# Designing a minibinder for a Nitrospira DUF433 domain-containing protein

Target, a DUF433 domain-containing protein from Nitrospira sp.: MTTATSHPYIVSSDNILHGTPIVAGTRTPVRAIAELWKFGVAPEEILVRLPQLTLAQVFDALSYYQDQRSAIDEDIARQRVSADQIHPRLR

Starting binder: SNESKLSEKEAKKLFEKFLKQAKVEEEEFKKASPKEQQSDFNIEREYIIRNALQAGFEDEELLREFLKEVEKAKNLEELEEVIEKFRKKV

Structure prediction before any mutation:
Amino acid sequence: MTTATSHPYIVSSDNILHGTPIVAGTRTPVRAIAELWKFGVAPEEILVRLPQLTLAQVFDALSYYQDQRSAIDEDIARQRVSADQIHPRLR
Amino acid sequence: SNESKLSEKEAKKLFEKFLKQAKVEEEEFKKASPKEQQSDFNIEREYIIRNALQAGFEDEELLREFLKEVEKAKNLEELEEVIEKFRKKV
Repeated sequence: MTTATSHPYIVSSDNILHGTPIVAGTRTPVRAIAELWKFGVAPEEILVRLPQLTLAQVFDALSYYQDQRSAIDEDIARQRVSADQIHPRLR
Repeated sequence: SNESKLSEKEAKKLFEKFLKQAKVEEEEFKKASPKEQQSDFNIEREYIIRNALQAGFEDEELLREFLKEVEKAKNLEELEEVIEKFRKKV
């Protein structure tokens, strides 16, 4: 099931990446775009790295990120290689 | 911040993790159209670059060489070949 969001280019689908918000018509999760931007990659350069996107889609994903910051940050953290994946114990 | 750089042994485990992730994605990759395959590859390549940079390596030359070859990979098969090459190197 695909669920629209308040952002025209962002949807969720239970069958795509476990329902994480994606850019509609692609399989690109918002977390991938947000992570690049947080690392200091400008929106125009994000297009170079993820050329499947348009600039409008990038800005909409970043706008969505600002509205759903904690959820997307948690999604980013779940995808990161962490100390518990290399060192099994957490603090 | 990012003070805990990976030893050679830890870098090998990181490469093993990258290979495991890439193999898990192969199931979805095989089902995808060519356009979707290219998109999935772009996302996976950026994931690998981002995580290696964030982890850091005590052997900075190893990291630089790895990232240089990752950036040249054009598809998932080439990406896996690069990761396997570096896993075996350490």

All structures and binding changes described here are computed predictions, not measurements.

## The binder's outer helices and the middle of its second helix

Is predicted binding diminished when the binder's Lys13 goes to Arg and Glu71 to Asp? No, it is enhanced. Lys13, in the first helix, rests against the target's Ile86, and arginine keeps that contact while also reaching Pro88. In the third helix, Glu71 has no lasting contact, whereas the shorter Asp71 grazes the target's Arg49. Broader packing or an acid near that arginine could help, but the trial cannot separate them. Both substitutions enter the running best.

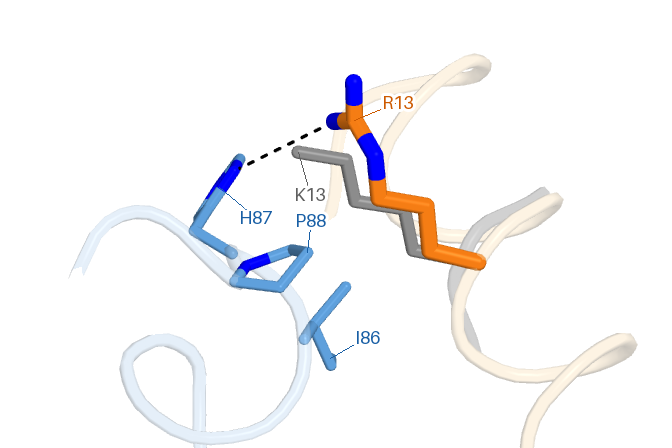
Lys13 to Arg beside the target's Ile86, His87 and Pro88, with the old side chain gray, the new one orange and target residues blue. Dashes in these pictures mark polar contacts in a single prediction; a bond that most other predictions lack is treated as absent in the text.

Is a variant with Asp40 to Ala and Asn42 to Gln worth synthesizing for tighter binding? No, it is predicted to bind far worse. In the binder's second helix, Asp40 forms a salt bridge with the target's Arg27, and Asn42 donates or accepts a hydrogen bond with the target's Gln52. The variant has no reliable docked position, so its contacts cannot be read. Alanine cannot pair with arginine, which may matter, but neither substitution is tested alone. Both are dropped.

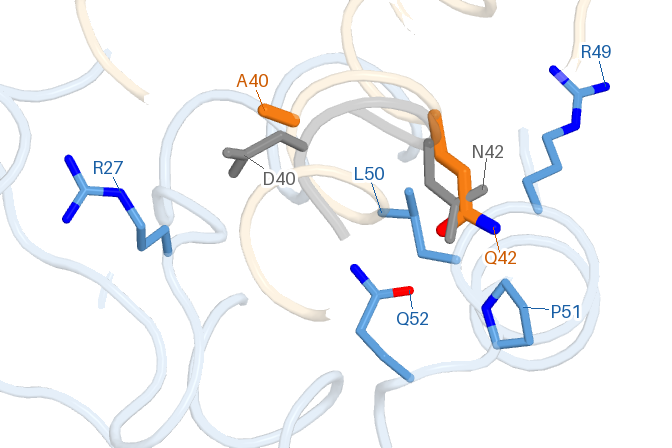
Asp40 to Ala and Asn42 to Gln, with the target's Arg27, Pro51 and Gln52.

## Along the second helix, between the target's Arg80 and Arg27

With Gln54 to Arg, is the binder predicted to hold onto the target as well as before? Yes, and even better. Gln54, late in the second helix, only brushes the target's Glu35 and Arg80. Arginine forms a salt bridge with Glu35 and lies against Arg80. The new charge pair and packing seem to outweigh the cost of bringing two positive groups together. Arg54 joins the running best.

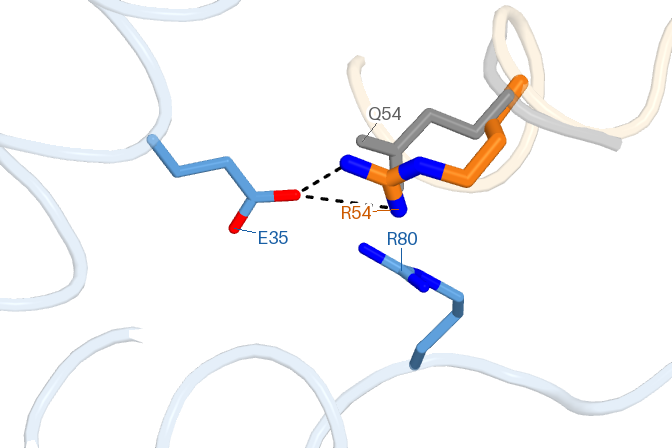
Gln54 to Arg, with the target's Glu35 and Arg80.

In which direction does predicted binding move with Arg54 to Glu? Downward: it deteriorates. Glutamate makes a salt bridge with the target's Arg80 but gives up the one with Glu35, along with the packing against Arg80. The binder's Arg50 also loses touch with the target's Leu36. A charge pair with Arg80 apparently does not repay those losses, so Arg54 stays.

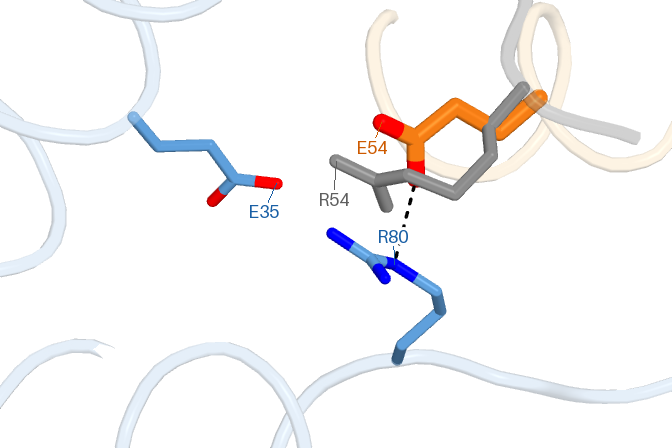
Arg54 to Glu, with the target's Glu35 and Arg80.

After Ser39 to Glu, does the modelled binder bind more or less avidly? More avidly, it seems. Ser39, early in the second helix, touches only the target's Gln52. Glutamate keeps that contact, adds Thr26 and hydrogen-bonds to the backbone of Arg27, against which the binder's Asp40 now packs as well. The longer side chain probably secures this target loop, and the gain comes even though the binder's Glu10 lets go of the target's His87. Glu39 is carried forward.

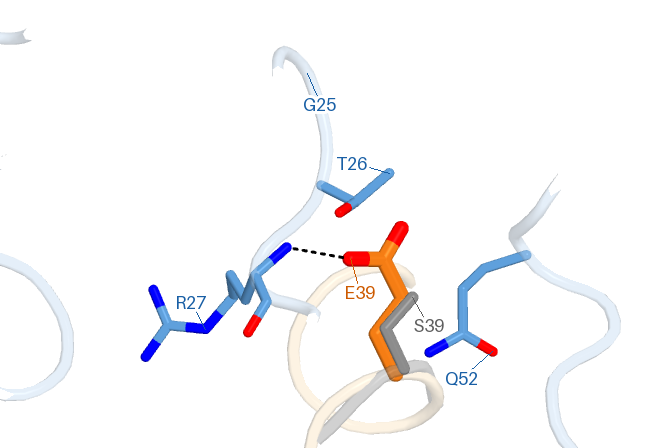
Ser39 to Glu, with the target's Thr26, Arg27 and Gln52.

## Around the target's Val81

Is predicted binding diminished in the Asn51 to Phe variant? Yes, greatly. Asn51, in the second helix, sits against the target's Val81 and hydrogen-bonds to its backbone. Phenylalanine cannot make that bond and finds no lasting contact of its own. The binder shifts, and its Arg50 replaces Arg54 as the partner of the target's Glu35. A large nonpolar ring probably fits poorly where a small amide meets exposed backbone. The running best keeps Asn51.

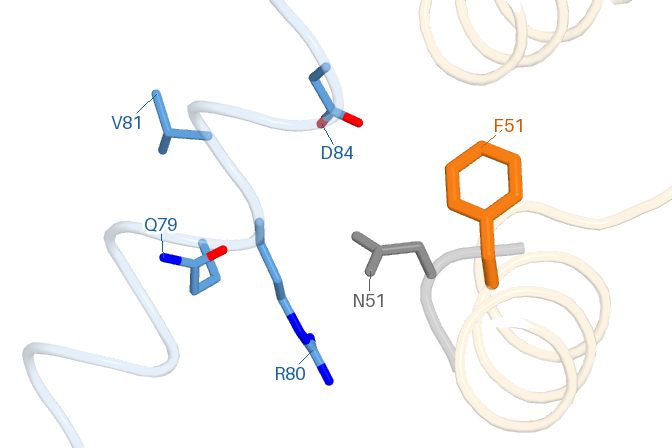
Asn51 to Phe, with the target's Gln79, Arg80, Val81 and Asp84.

Would Phe18 to His be worth synthesizing for tighter binding? No, it is predicted to bind worse. Phe18, in the first helix, just grazes the target's Val81, and histidine makes no stable contact. The binder again moves: its Tyr47 gains the target's Ala83, but Asn51 loses its hydrogen bond to the target's Val81 and Arg54 leaves the target's Phe39. With so little direct contact at stake, Phe18 may act by supporting the binder's own helices. It is retained.

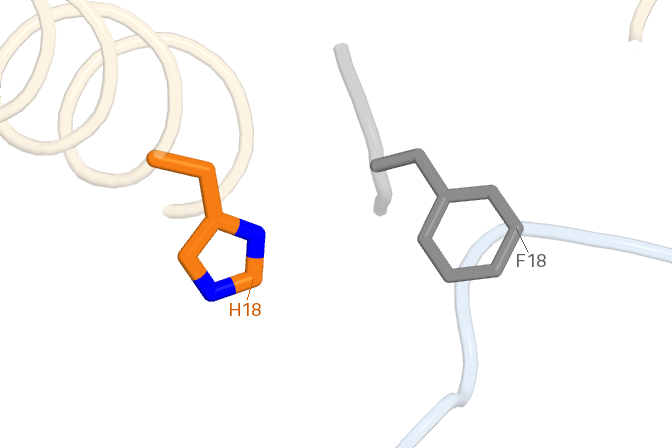
Phe18 to His, with the old binder laid onto the new pose and no target residue near enough to draw.

## Facing the target's Arg49

Does the Arg45 to Thr variant hold on as well as before in the prediction? No, it holds on far less well. From the middle of the second helix, Arg45 reaches out to hydrogen-bond with the backbone of the target's Arg49. With threonine, no dependable arrangement of the complex emerges. Threonine is likely too short to span that gap, and its branched side chain is also less suited to a helix. Arg45 stays.

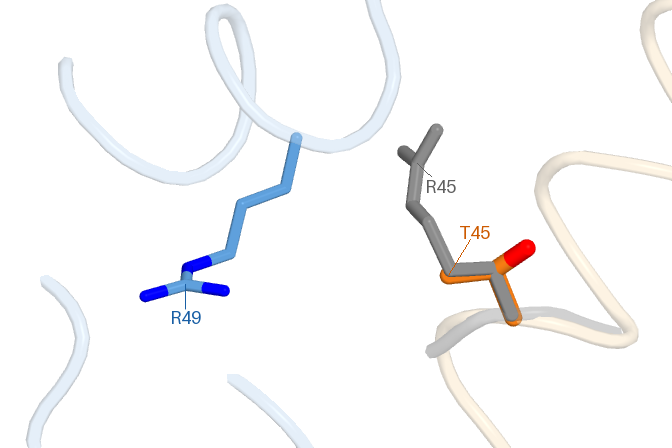
Arg45 to Thr near the target's Arg49, with the variant laid onto the earlier design's pose.

Which way does predicted binding go with Glu46 to Arg? Sharply downward. The binder's Glu46 lies along the target's Arg49 and forms a salt bridge with it. The reversal leaves the binder's placement uncertain, so there are no new contacts to interpret. The likely cause is that attraction gives way to repulsion between two arginines. The running best keeps Glu46.

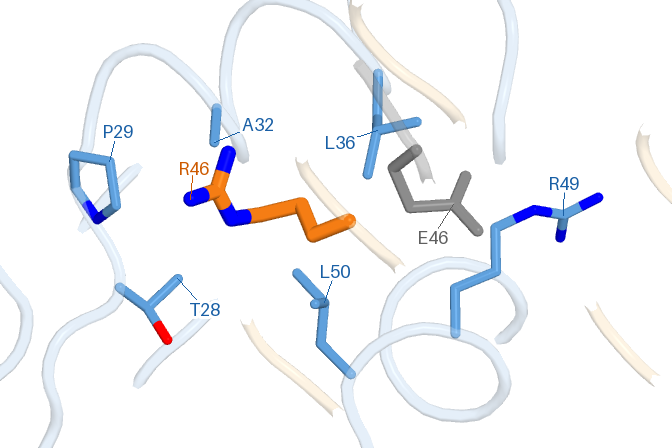
Glu46 to Arg, with the target's Leu36, Arg49 and Leu50 among the residues drawn.

## Across the binding face and its edges

After Lys17 to Leu, Tyr47 to Asp and Arg54 to Tyr together, is the binder expected to bind more or less avidly? More avidly, it seems. In the first helix, Lys17 touches the target's Val81, while leucine settles against Gln85. Tyr47 packs against the target's Gln79 and bonds to its backbone; aspartate instead forms a salt bridge with Arg31, though close to the like-charged Glu35. Tyr54 keeps the packing on the target's Arg80 without the charge repulsion, but gives up the Glu35 salt bridge and the contact with Phe39.

Elsewhere, the binder's Glu10 gains contact with the target's Ile86 and a hydrogen bond to His87, and the binder's Arg13 bonds to the backbone of the target's Gln85. No single substitution can take the credit, although a salt bridge from position 54 is evidently optional in this combination. All three enter the running best.

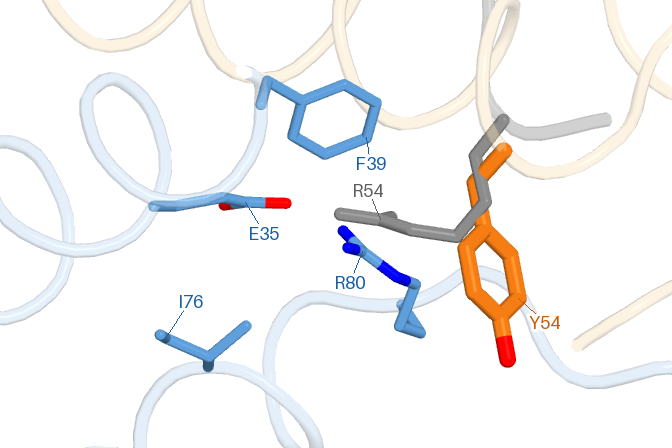
Arg54 to Tyr, with the target's Glu35, Phe39, Ile76 and Arg80.

Is predicted binding diminished by Glu25 to Lys with Ile43 to Val? No, it is about the same. Position 25, in the first helix, stays clear of the target with either charge. In the second helix, Ile43 packs against the target's Thr28, and the smaller valine against Pro29, plausibly an even exchange. The binder's Leu14 loses the target's Ile86, and Asn51 loses its bond to the target's Val81 backbone, so that bond alone may not explain the earlier cost of Phe51. Neither substitution is kept.

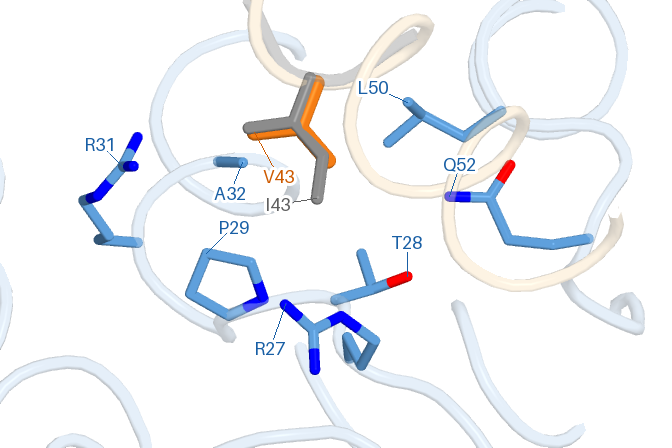
Ile43 to Val, with the target's Arg27, Thr28 and Pro29 among the residues drawn.

Is Ala32 to Leu worth synthesizing for tighter binding? Probably not; predicted binding looks unchanged. Ala32, in the loop before the second helix, does not engage the target, whereas leucine reaches the target's Arg27. An added contact at the rim may simply bury too little surface to matter. Ala32 remains.

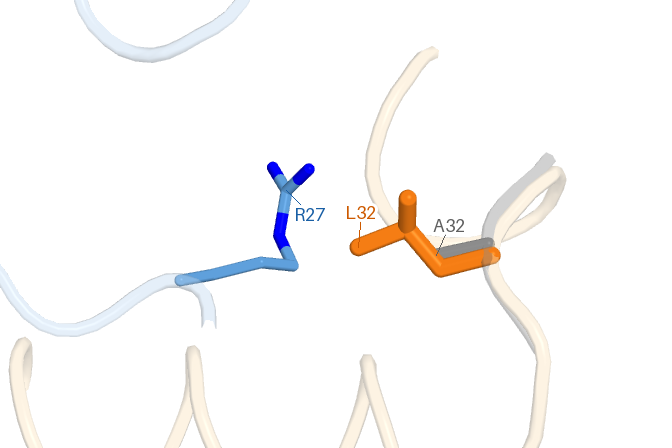
Ala32 to Leu beside the target's Arg27.

With Arg13 to Phe, Asn42 to Glu and Asp47 to Leu, does the modelled binder hold on as well as before? No, it holds on much less well. Phe13 keeps the target's Ile86 and adds Leu90, but cannot make arginine's bond to the Gln85 backbone. Glu42 rests on the target's Pro51 instead of bonding to Gln52. Leu47 trades the salt bridge with the target's Arg31 for packing against Glu35 and Leu36.

The binder's Tyr54 gains the target's Phe39 as Leu53 loses it, and the binder's Leu14 leaves the target's Ile86. The new packing seems a poor replacement for the polar contacts, though the blame cannot be divided. All three substitutions are dropped.

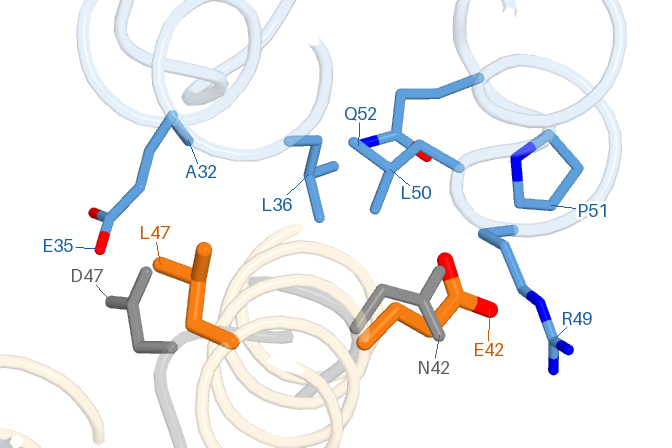
Asp47 to Leu and Asn42 to Glu, with the target's Glu35, Leu36, Pro51 and Gln52.

In which direction does Ser1 to Asn move predicted binding? In neither, to any clear extent. At the binder's amino terminus, neither side chain makes lasting contact with the target, which probably explains the indifference. The running best keeps Ser1.

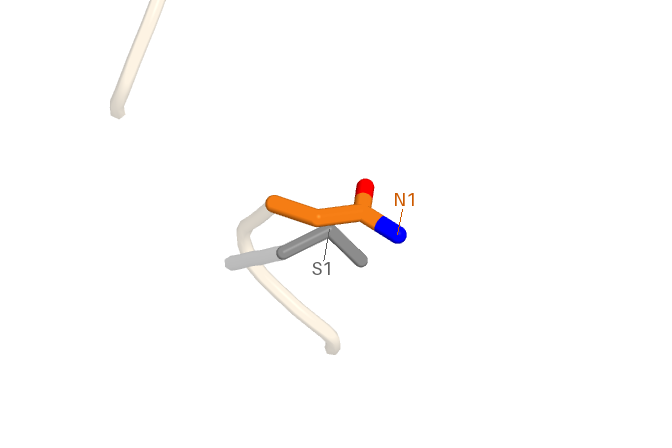
Ser1 to Asn, with no target residue close enough to be drawn.

After Glu10 to Met, Asn42 to Asp and Asp71 to Tyr, is modelled binding more or less avid? Much less avid, it seems. Met10 still packs against the target's Ile86 and His87 but lacks glutamate's hydrogen bond to His87. Asp42 loses the bond to the target's Gln52 and only skims the stretch from Arg49 to Gln52. Asp71 forms a salt bridge with the target's Arg49 in the running best, and tyrosine replaces it with a hydrogen bond and packing. Any of these changes could contribute, and none is carried forward.

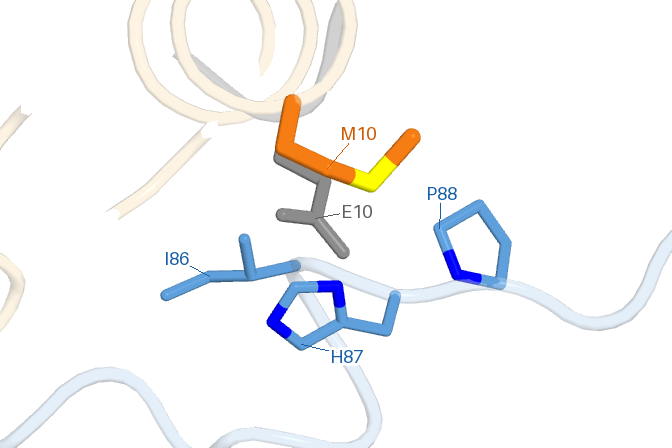
Glu10 to Met, with the target's Ile86, His87 and Pro88.

Is predicted binding diminished in the Asn42 to Phe variant? No, it is essentially undiminished. The ring gives up the hydrogen bond to the target's Gln52 and lies against Pro51, while the binder's Arg45 comes close to the target's like-charged Arg49. Packing on proline may compensate for the lost bond. That bond therefore looks replaceable, and its loss alone is unlikely to explain the earlier setbacks involving Gln, Glu or Asp here, all of which came with other substitutions. Asn42 stays.

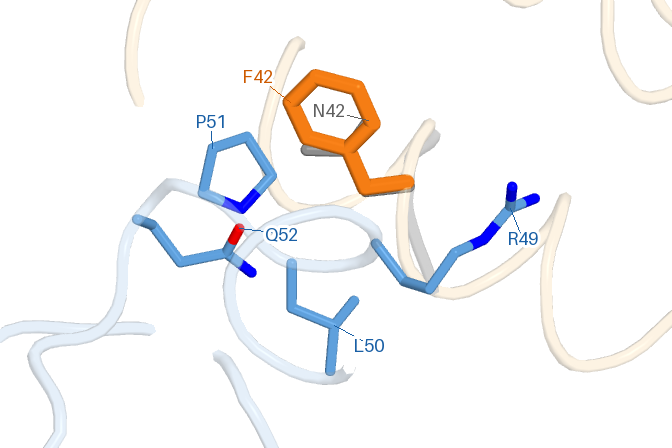
Asn42 to Phe, with the target's Arg49, Leu50, Pro51 and Gln52.

## What the target asks of a binder

The best design overall carries Lys13 to Arg, Lys17 to Leu, Ser39 to Glu, Tyr47 to Asp, Gln54 to Tyr and Glu71 to Asp. It is predicted to bind far better than the starting design, with a confidently modelled interface.

Its sequence: SNESKLSEKEAKRLFELFLKQAKVEEEEFKKASPKEQQEDFNIEREDIIRNALYAGFEDEELLREFLKEVDKAKNLEELEEVIEKFRKKV

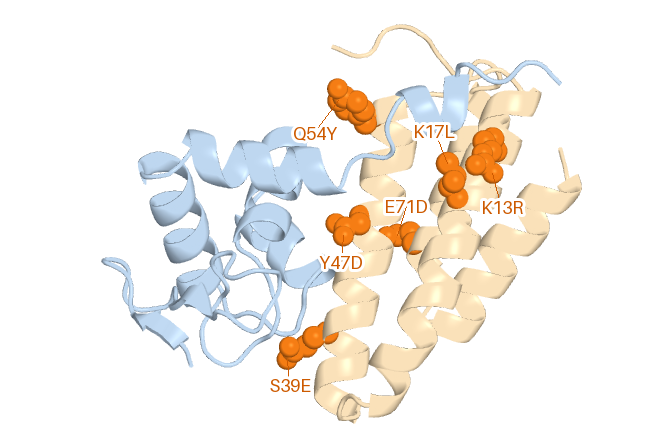
The whole final complex, with the target pale blue, the binder pale orange and the side chains that differ from the start as orange spheres.

The predictions favor a second helix that offers acids to the target's arginines. The binder's Glu36 and Asp40 pair with Arg27, Asp47 with Arg31, and Glu46 with Arg49, joined there by Asp71 from the third helix. Among these, only Glu46 is tested alone, and reversing its charge is very costly.

They also favor polar side chains that can reach the target's backbone: a long acid at binder position 39, arginine at 45 and a small amide at 51. At 54, arginine or, in combination, tyrosine suits packing against the target's Arg80, while glutamate does worse than arginine. The binder's Ile43 packs against the target's Thr28, and its Arg50 and Leu53 cover the target's Phe39. From the first helix, Glu10, Arg13, Leu14 and Leu17 grip the target's Val81 and Gln85 to His87, with Phe18 apparently in support.

The predictions argue against threonine at binder position 45, arginine at 46, a bulky ring at 51 and histidine at 18, and against trading several polar contacts for packing at once. Positions 1, 25 and 32, along with valine at 43 or phenylalanine at 42, show tolerance but no predicted gain.